Sequence variation in a nanobody designed against HypA

The starting design is a 122-residue nanobody modelled with its CDR2 and CDR3 loops against HypA, a bacterial nickel metallochaperone involved in hydrogenase maturation. All structures and binding effects described here are computed estimates that only experiment could confirm.

Target sequence: MHESAMMKNLVRQIDDVATREGAKSVVSISVWLGALSHFTPEHFVEHFREDAKGSLAEGAEVKFEVSNDTQDPKAQDAVLVAVEVSED

Starting binder sequence: QVQLQESGGGLVQAGDSLRLSCTTSGSSFSSFSMGWFRQAPGEEREFGASISMSGHTDYADSVKGRFTISRDNAKNTVYLQMNSLKAEDTAVYYCAASRLVALEPGPDYDYWGQGTQVTVSS

The two are predicted to dock like this:
Amino acid sequence: MHESAMMKNLVRQIDDVATREGAKSVVSISVWLGALSHFTPEHFVEHFREDAKGSLAEGAEVKFEVSNDTQDPKAQDAVLVAVEVSED
Amino acid sequence: QVQLQESGGGLVQAGDSLRLSCTTSGSSFSSFSMGWFRQAPGEEREFGASISMSGHTDYADSVKGRFTISRDNAKNTVYLQMNSLKAEDTAVYYCAASRLVALEPGPDYDYWGQGTQVTVSS
């Protein structure tokens, strides 16, 4: 439930960026995974692919940076860092 | 294959204005986010300003209100208008380009210019 709500918000954020930029598709996203997040890269991708269906983010490649710093203020978060868009 | 060329740097007095230009080679300028960074001697390179493909801008707190980034896609050029210059603005200014739209500020740009020196005397 919590991970599902977080993923839906992340997909909405991606869609908002792509729409603002006038893009036709999202090529990739870059995600920072906090050391205390409930995501592994594999788990994140599984949720992302399901929630991105029908959005501009569908089919986007996911690139990760995984933190080991449990003292980071964002350690419990998965943070969208960047979006690569295409007009094609 | 993107090459960036900065121009417009120089020596000015505190309180003066200066306009930097950065021209890209190639046909894909409109597909890049553009940024201006600066590096003072002995310091790390720091973010100054960015402008997305659609013209959305972002600024470091230290320059907000004094610097304005803009782009002219027809000329493949990004500009930095620097007003009310201070001695602490003395640095080499670098133009940068990326295919990414950054949501977190940082120096993760794909292409960099050679830099142009700005020196502000008191």

Numbering runs sequentially along each chain, not by an antibody scheme. In CDR2, S52, M53 and S54 hydrogen-bond to target E21, while H56 rests against the adjacent helix residue, target R20. CDR3 follows a target strand, with backbone hydrogen bonds from V101 to target V83 and from L103 and E104 to target V81. L100 lies over target A82 and E84, V101 and L103 reach target V17, and E104 forms a salt bridge with target K74. Each mutant is built from and compared with the best design so far, called the parent.

The first mutant combines S31→R, S52→T, M53→P and S54→G, which together are expected to strengthen the complex. S31 has no lasting contact, whereas the long, positive R31 forms a salt bridge with target E84. T52 keeps the hydrogen bond to target E21 and adds packing against it. P53 gives up a backbone bond to that glutamate, and G54 retains only its backbone bond. The gains presumably outweigh these losses, and all four replacements enter the parent.

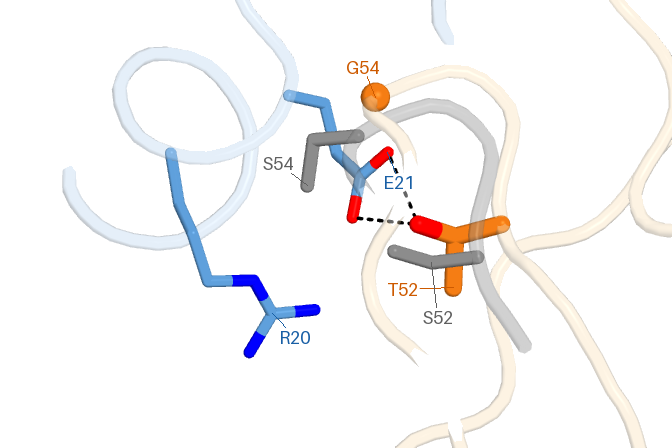
S54→G and S52→T beside target R20 and E21, with old side chains in gray, new ones in orange and target residues in blue. These views use one predicted model apiece and draw its polar contacts as dashes; the text counts only contacts that most of the models share.

Should H56→I and A102→P be adopted, the target is predicted to be held about equally tightly. Isoleucine leans on target R20 as histidine does, and proline, like alanine, only grazes target V81 and A82. The parent is retained.

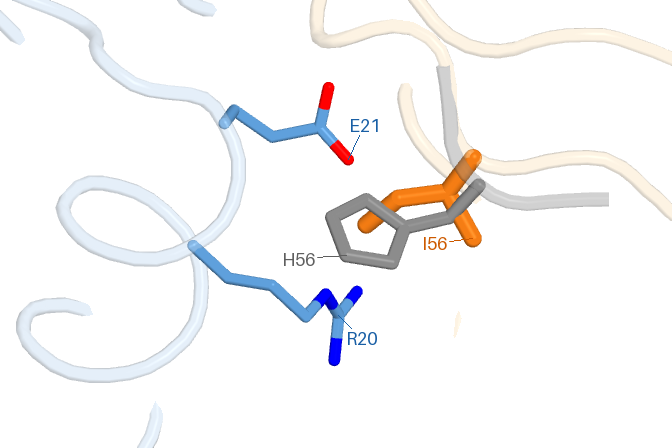
H56→I beside target R20 and E21.

For the mutant with L100→Y and L103→K, we would expect weaker binding than the parent's. Y100 extends its packing to target V83, and binder R31 gains contact with target S86. K103 keeps the backbone pairing and hydrogen-bonds to target Q13, but loses leucine's packing against target V17 and A82. A charge beside this largely nonpolar patch may be the cost, although the tyrosine could contribute. Neither is kept.

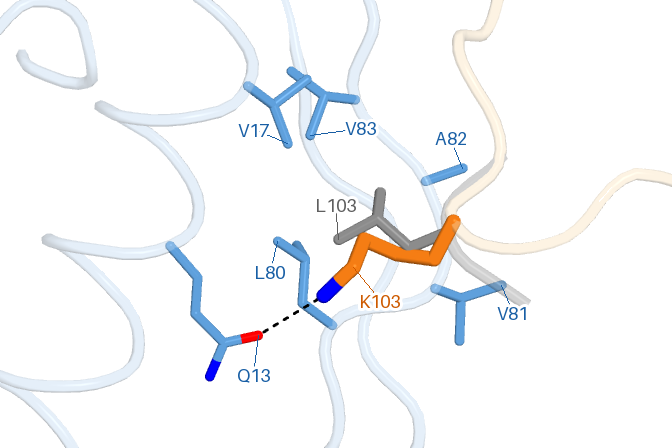
L103→K among target Q13, V17 and L80 to V83.

Following R31→I, G54→F, G55→F and H56→G, the complex is predicted to be far less stable. The mutant cannot be placed reliably on the target, so its contacts are unknown. It lacks the side chains that meet target E84 and R20, and the phenylalanines may crowd the loop around target E21. It is discarded.

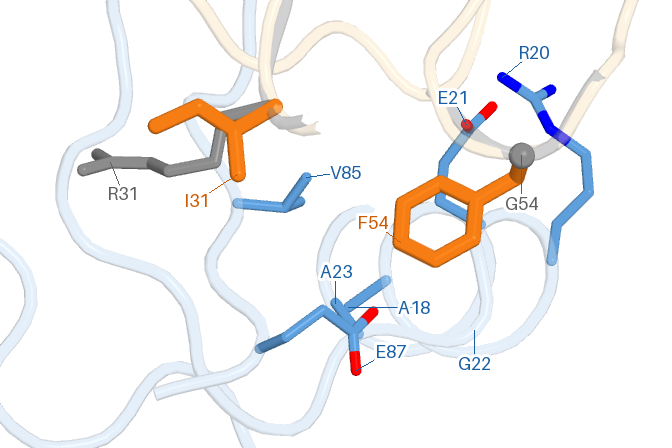
R31→I and G54→F laid onto the parent's pose, near target R20, E21, V85 and E87.

Once R31→T, T52→K and R99→N are introduced, binding is expected to decrease relative to the parent. T31 trades the salt bridge with target E84 for packing along target V85 to E87. K52 loses the hydrogen bond to target E21, and binder H56 no longer rests on target R20. New hydrogen bonds, from N99 to target E84 and from binder S30 to target E87, apparently do not compensate, and the parent stands.

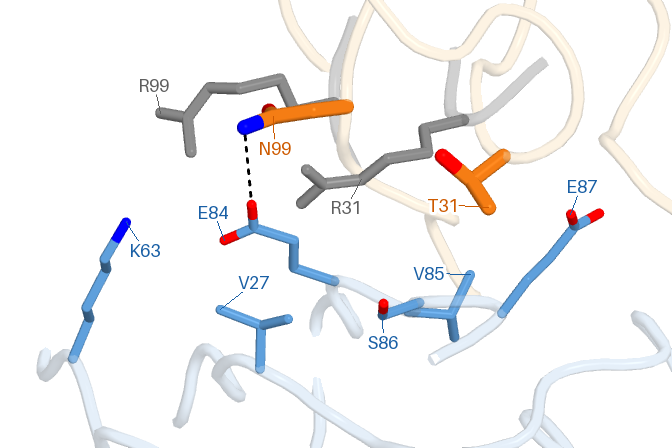
R31→T and R99→N near target E84 to E87.

The model suggests that R31→Q, P53→A, G54→A and R99→Q leave affinity much lower than before. No dependable binding arrangement emerges. Removing both arginines near target E84 may weaken attraction to this acidic surface, while replacing proline and glycine may reshape CDR2. The effects cannot be separated, and the set is dropped.

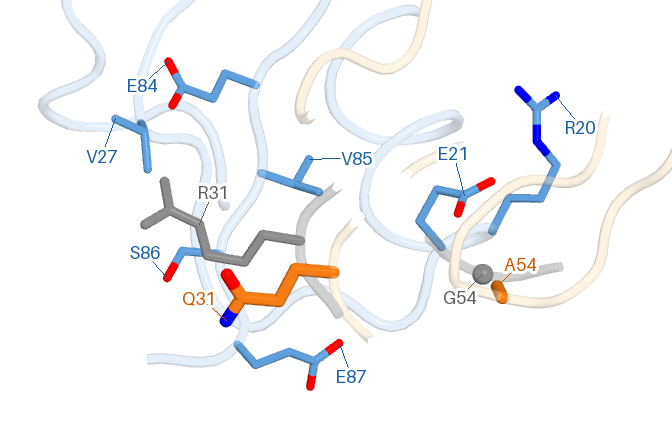
G54→A and R31→Q with target R20, E21 and E84 to E87.

Together, T52→I, G54→S and L100→I are expected to weaken the complex greatly. The binder's placement becomes uncertain. I52 lacks a hydroxyl to offer target E21, and I100, which branches closer to the backbone than leucine, may fit less well over target A82 and E84. Serine at 54 is a less obvious cause, since the starting design accommodates it. The parent is unchanged.

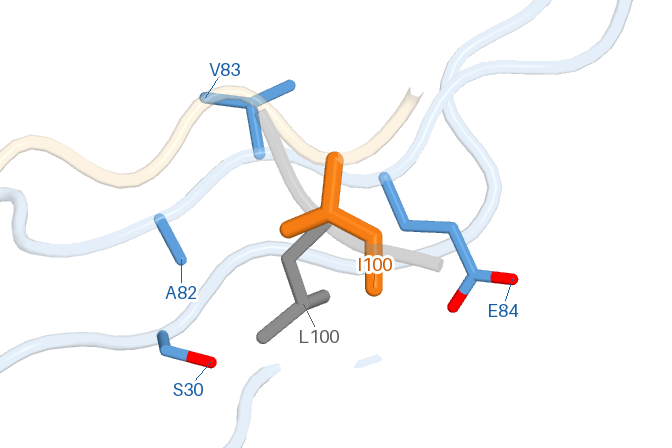
L100→I beside target S30 and A82 to E84.

Should S33→T, H56→S and P107→A be adopted, the predicted hold on the target stays about the same. Positions 33 and 107 make no persistent contact before or after. The short S56 only brushes target R20 and E21, which suggests that histidine's packing is dispensable. The mutant is not taken forward.

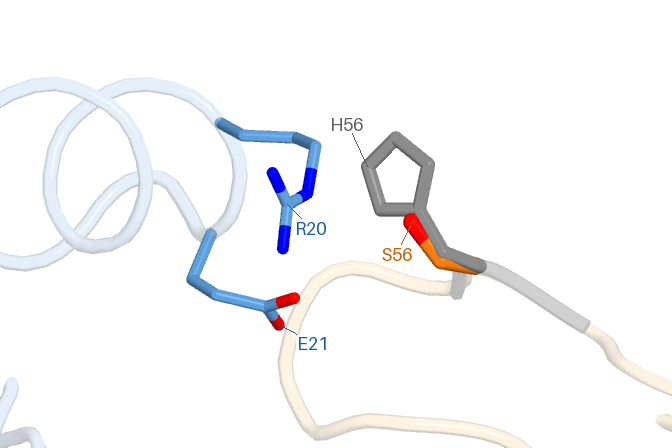
H56→S beside target R20 and E21.

For the mutant with H56→W and V101→W, we would expect binding to be far weaker than the parent's. In the parent, V101 sits against target E21 while its backbone pairs with target V83. Tryptophan may be too large for this space between helix and strand, but there is no trustworthy complex to inspect, and W56 could also interfere near target R20. Both are rejected.

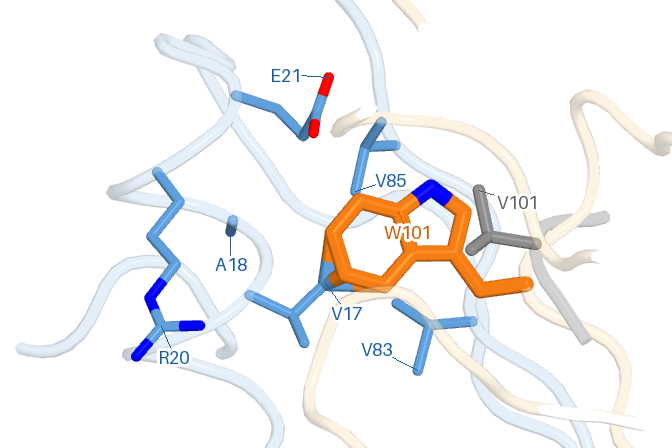
V101→W among target V17, A18, R20, E21, V83 and V85.

Following S33→T and P107→K, the modelled complex is more stable. Neither position touches the target steadily in either design, and binder L103 even loses its packing against target V17, so the contacts do not explain the gain. Lysine might improve long-range attraction to the acidic target, but this is conjecture. The mutant becomes the parent.

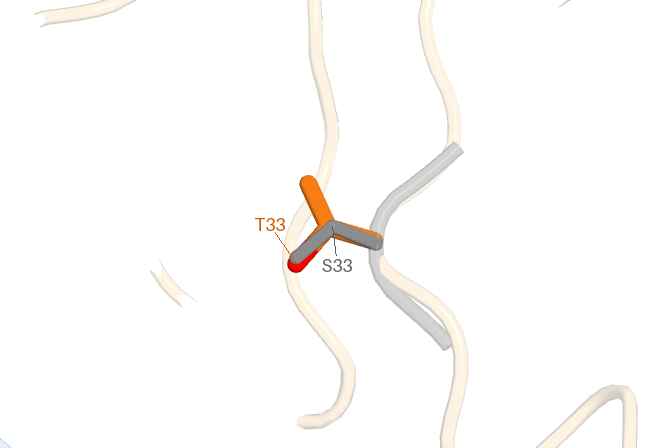
S33→T, with no target residue close enough to be drawn.

Once H56→S and L103→M are made, binding is expected to stay roughly level with the parent. Serine again gives up most of the contact with target R20. The flexible, nonpolar M103 preserves leucine's contacts with target L80 and V81 and also reaches target V17. The replacements may be individually neutral or may offset each other, and neither is adopted.

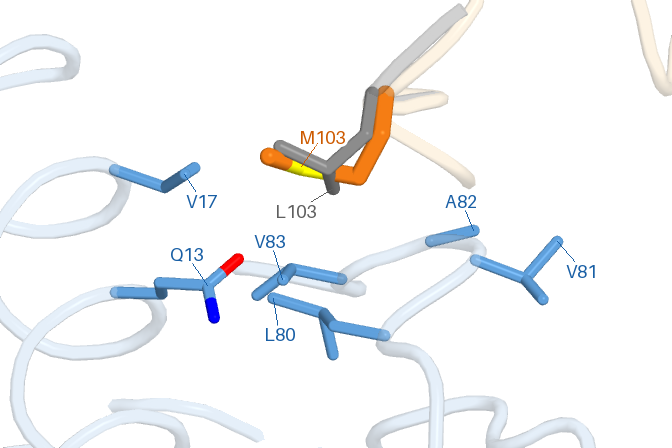
L103→M among target Q13, V17 and L80 to V83.

The model suggests that R31→K and R99→H leave affinity about where it was. In this parent R31 forms its salt bridge with target D88, which K31 scarcely reaches. H99, like the arginine it replaces, makes only glancing contact with target E84. The salt bridge therefore seems to contribute little, and the parent remains.

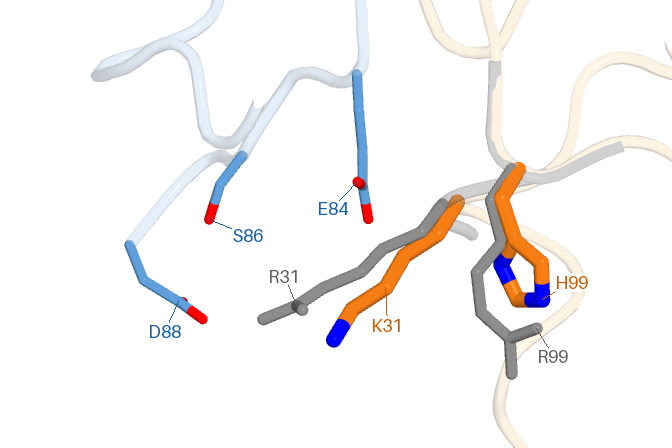
R99→H and R31→K near target E84, S86 and D88.

The combination of S28→P, H56→I and D108→L is expected to strengthen the complex. Binder position 28 still has no stable contact, 56 still lies against target R20, and 108 still skims target V81 and A82. Binder P53, however, now settles against target V85. Proline may stiffen CDR1, and removing an aspartate may ease repulsion from the acidic target, but neither effect is isolated. All three replacements pass into the parent.

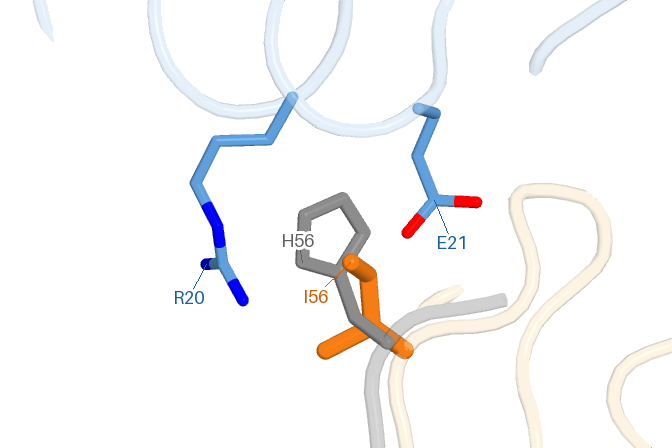
H56→I with target R20 and E21.

Should F32→L and D110→A be adopted, the target is expected to be held about as tightly as before. Neither position steadily engages the target in parent or mutant. Removing a negative charge thus does not appear to help everywhere, and the parent is kept.

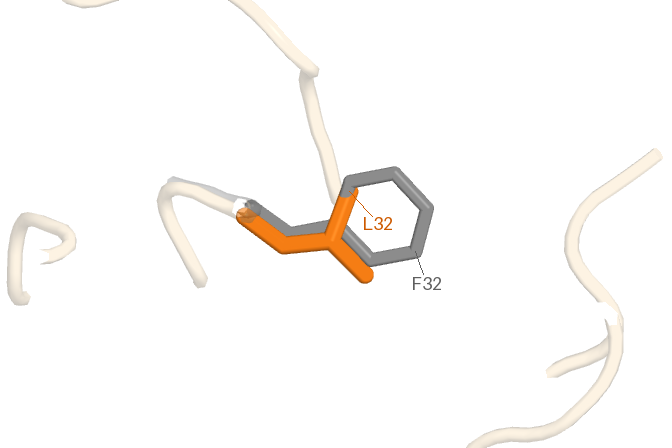
F32→L, with no target residue near enough to be shown.

For the mutant with G54→L and L103→F, we would expect much weaker binding than the parent's. No convincing bound structure is obtained. Leucine may distort the backbone through which G54 binds target E21, and a rigid aromatic ring may not fit where L103 meets target L80 and V81. Either could be responsible, and both are set aside.

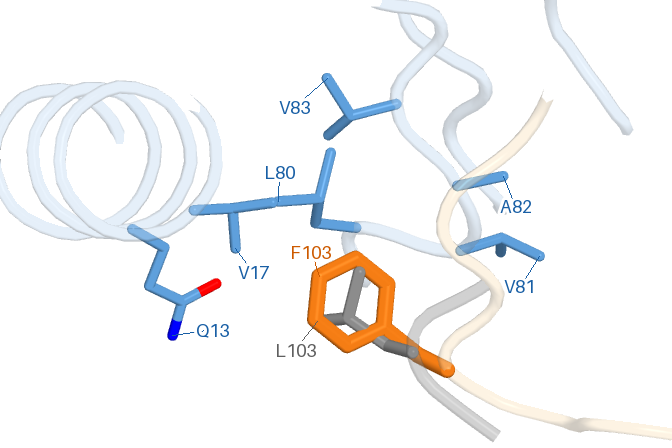
L103→F among target Q13, V17 and L80 to V83.

Following P53→E, R99→N and L103→F, the computed complex is far less stable, and its geometry is again unresolved. The parent residues pack against target V85, E84 and the L80–V81 pair, respectively. The recurrence of F103 casts suspicion on it, but gaining a glutamate and losing an arginine near acidic target residues could be equally damaging. The mutant is discarded.

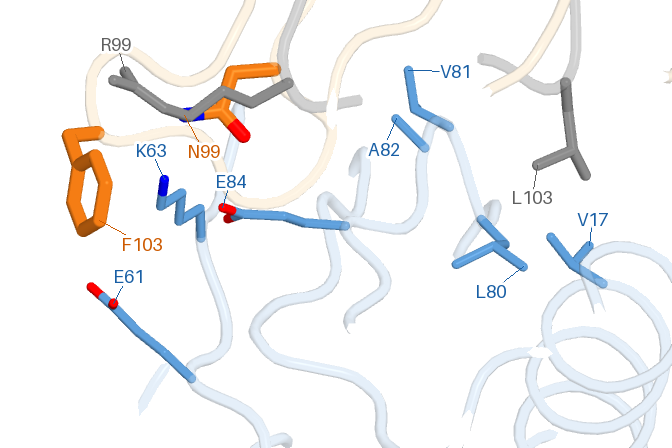
L103→F and R99→N laid onto the parent's pose, near target V17, L80 to A82 and E84.

Once R31→S and A102→P are introduced, binding is expected to remain close to the parent's. S31 gives up arginine's hydrogen bond to target S86 and its salt bridge with target D88, and binder P53 no longer rests on target V85. P102, like alanine, only skims target V81 and A82. The contacts of R31 again appear dispensable, and the parent stays as it is.

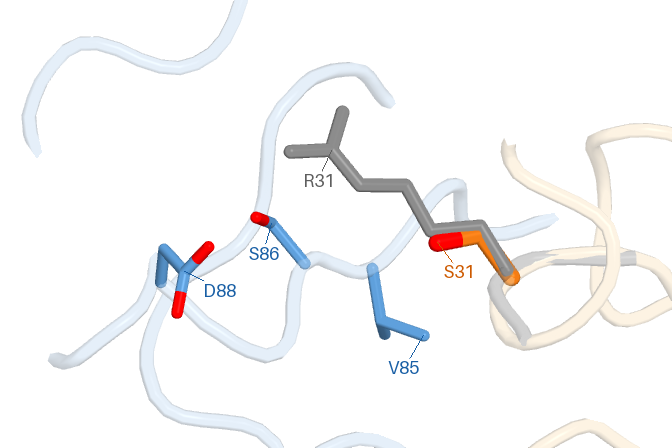
R31→S near target V85, S86 and D88.

The model suggests that R31→K, I56→F and R99→S leave affinity far lower than before. K31 keeps the salt bridge with target D88 but loses the hydrogen bond to target S86, and F56 still rests on target R20. S99 largely withdraws from target E84, and binder P53 loses its packing against target V85. Thinner contact along the strand may contribute, though it hardly explains so large a drop. The parent is retained.

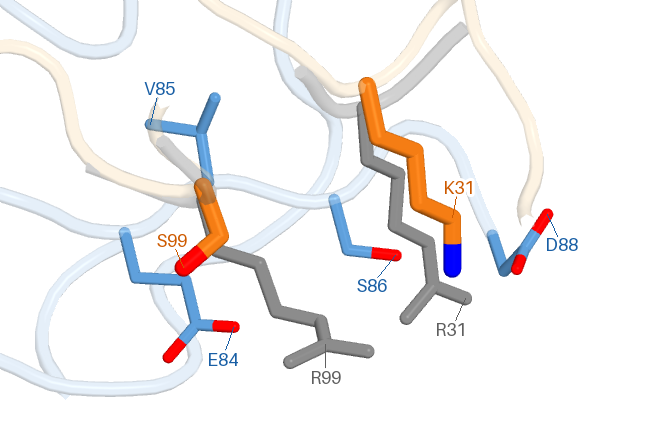
R31→K and R99→S near target E84, V85, S86 and D88.

The best design overall is this last parent, which carries S28→P, S31→R, S33→T, S52→T, M53→P, S54→G, H56→I, P107→K and D108→L. It is predicted to bind far better than the starting design, and its interface is modelled with confidence.

Final binder sequence: QVQLQESGGGLVQAGDSLRLSCTTSGSPFSRFTMGWFRQAPGEEREFGASITPGGITDYADSVKGRFTISRDNAKNTVYLQMNSLKAEDTAVYYCAASRLVALEPGKLYDYWGQGTQVTVSS

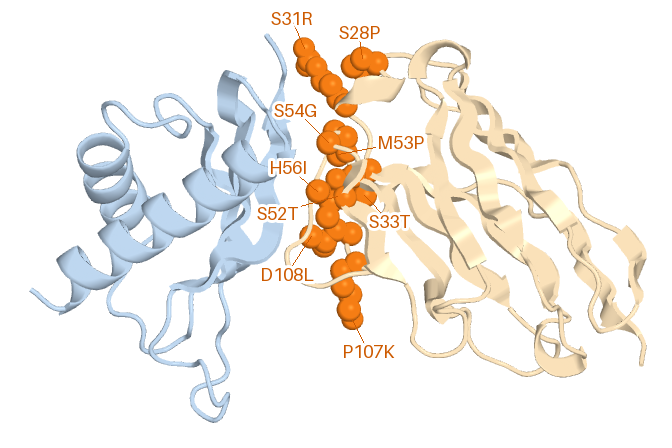
The whole final complex, with the target in pale blue, the binder in pale orange and the side chains that differ from the start as orange spheres.

The predictions favor a binder that engages both the target's strand and its neighbouring helix. In CDR3, binder positions 101 and 103 pair their backbones with target V83 and V81, and moderate-sized nonpolar side chains are preferred: leucine at 100, valine at 101, and leucine or methionine at 103. In CDR2, the favored arrangement offers target E21 a small hydroxyl side chain at 52 and a glycine backbone at 54, with proline at 53 against target V85. Binder position 56 tolerates histidine, isoleucine or serine beside target R20. Arginine or histidine suits binder position 99 near target E84, whereas R31 seems replaceable despite its salt bridge.

The predictions disfavor losing the hydroxyl at binder position 52, glutamate at 53, bulky side chains at 54, large aromatic rings at 56, 101 or 103, lysine at 103, and serine or an amide at 99. Each of these appears only alongside other replacements, so its individual cost remains an inference.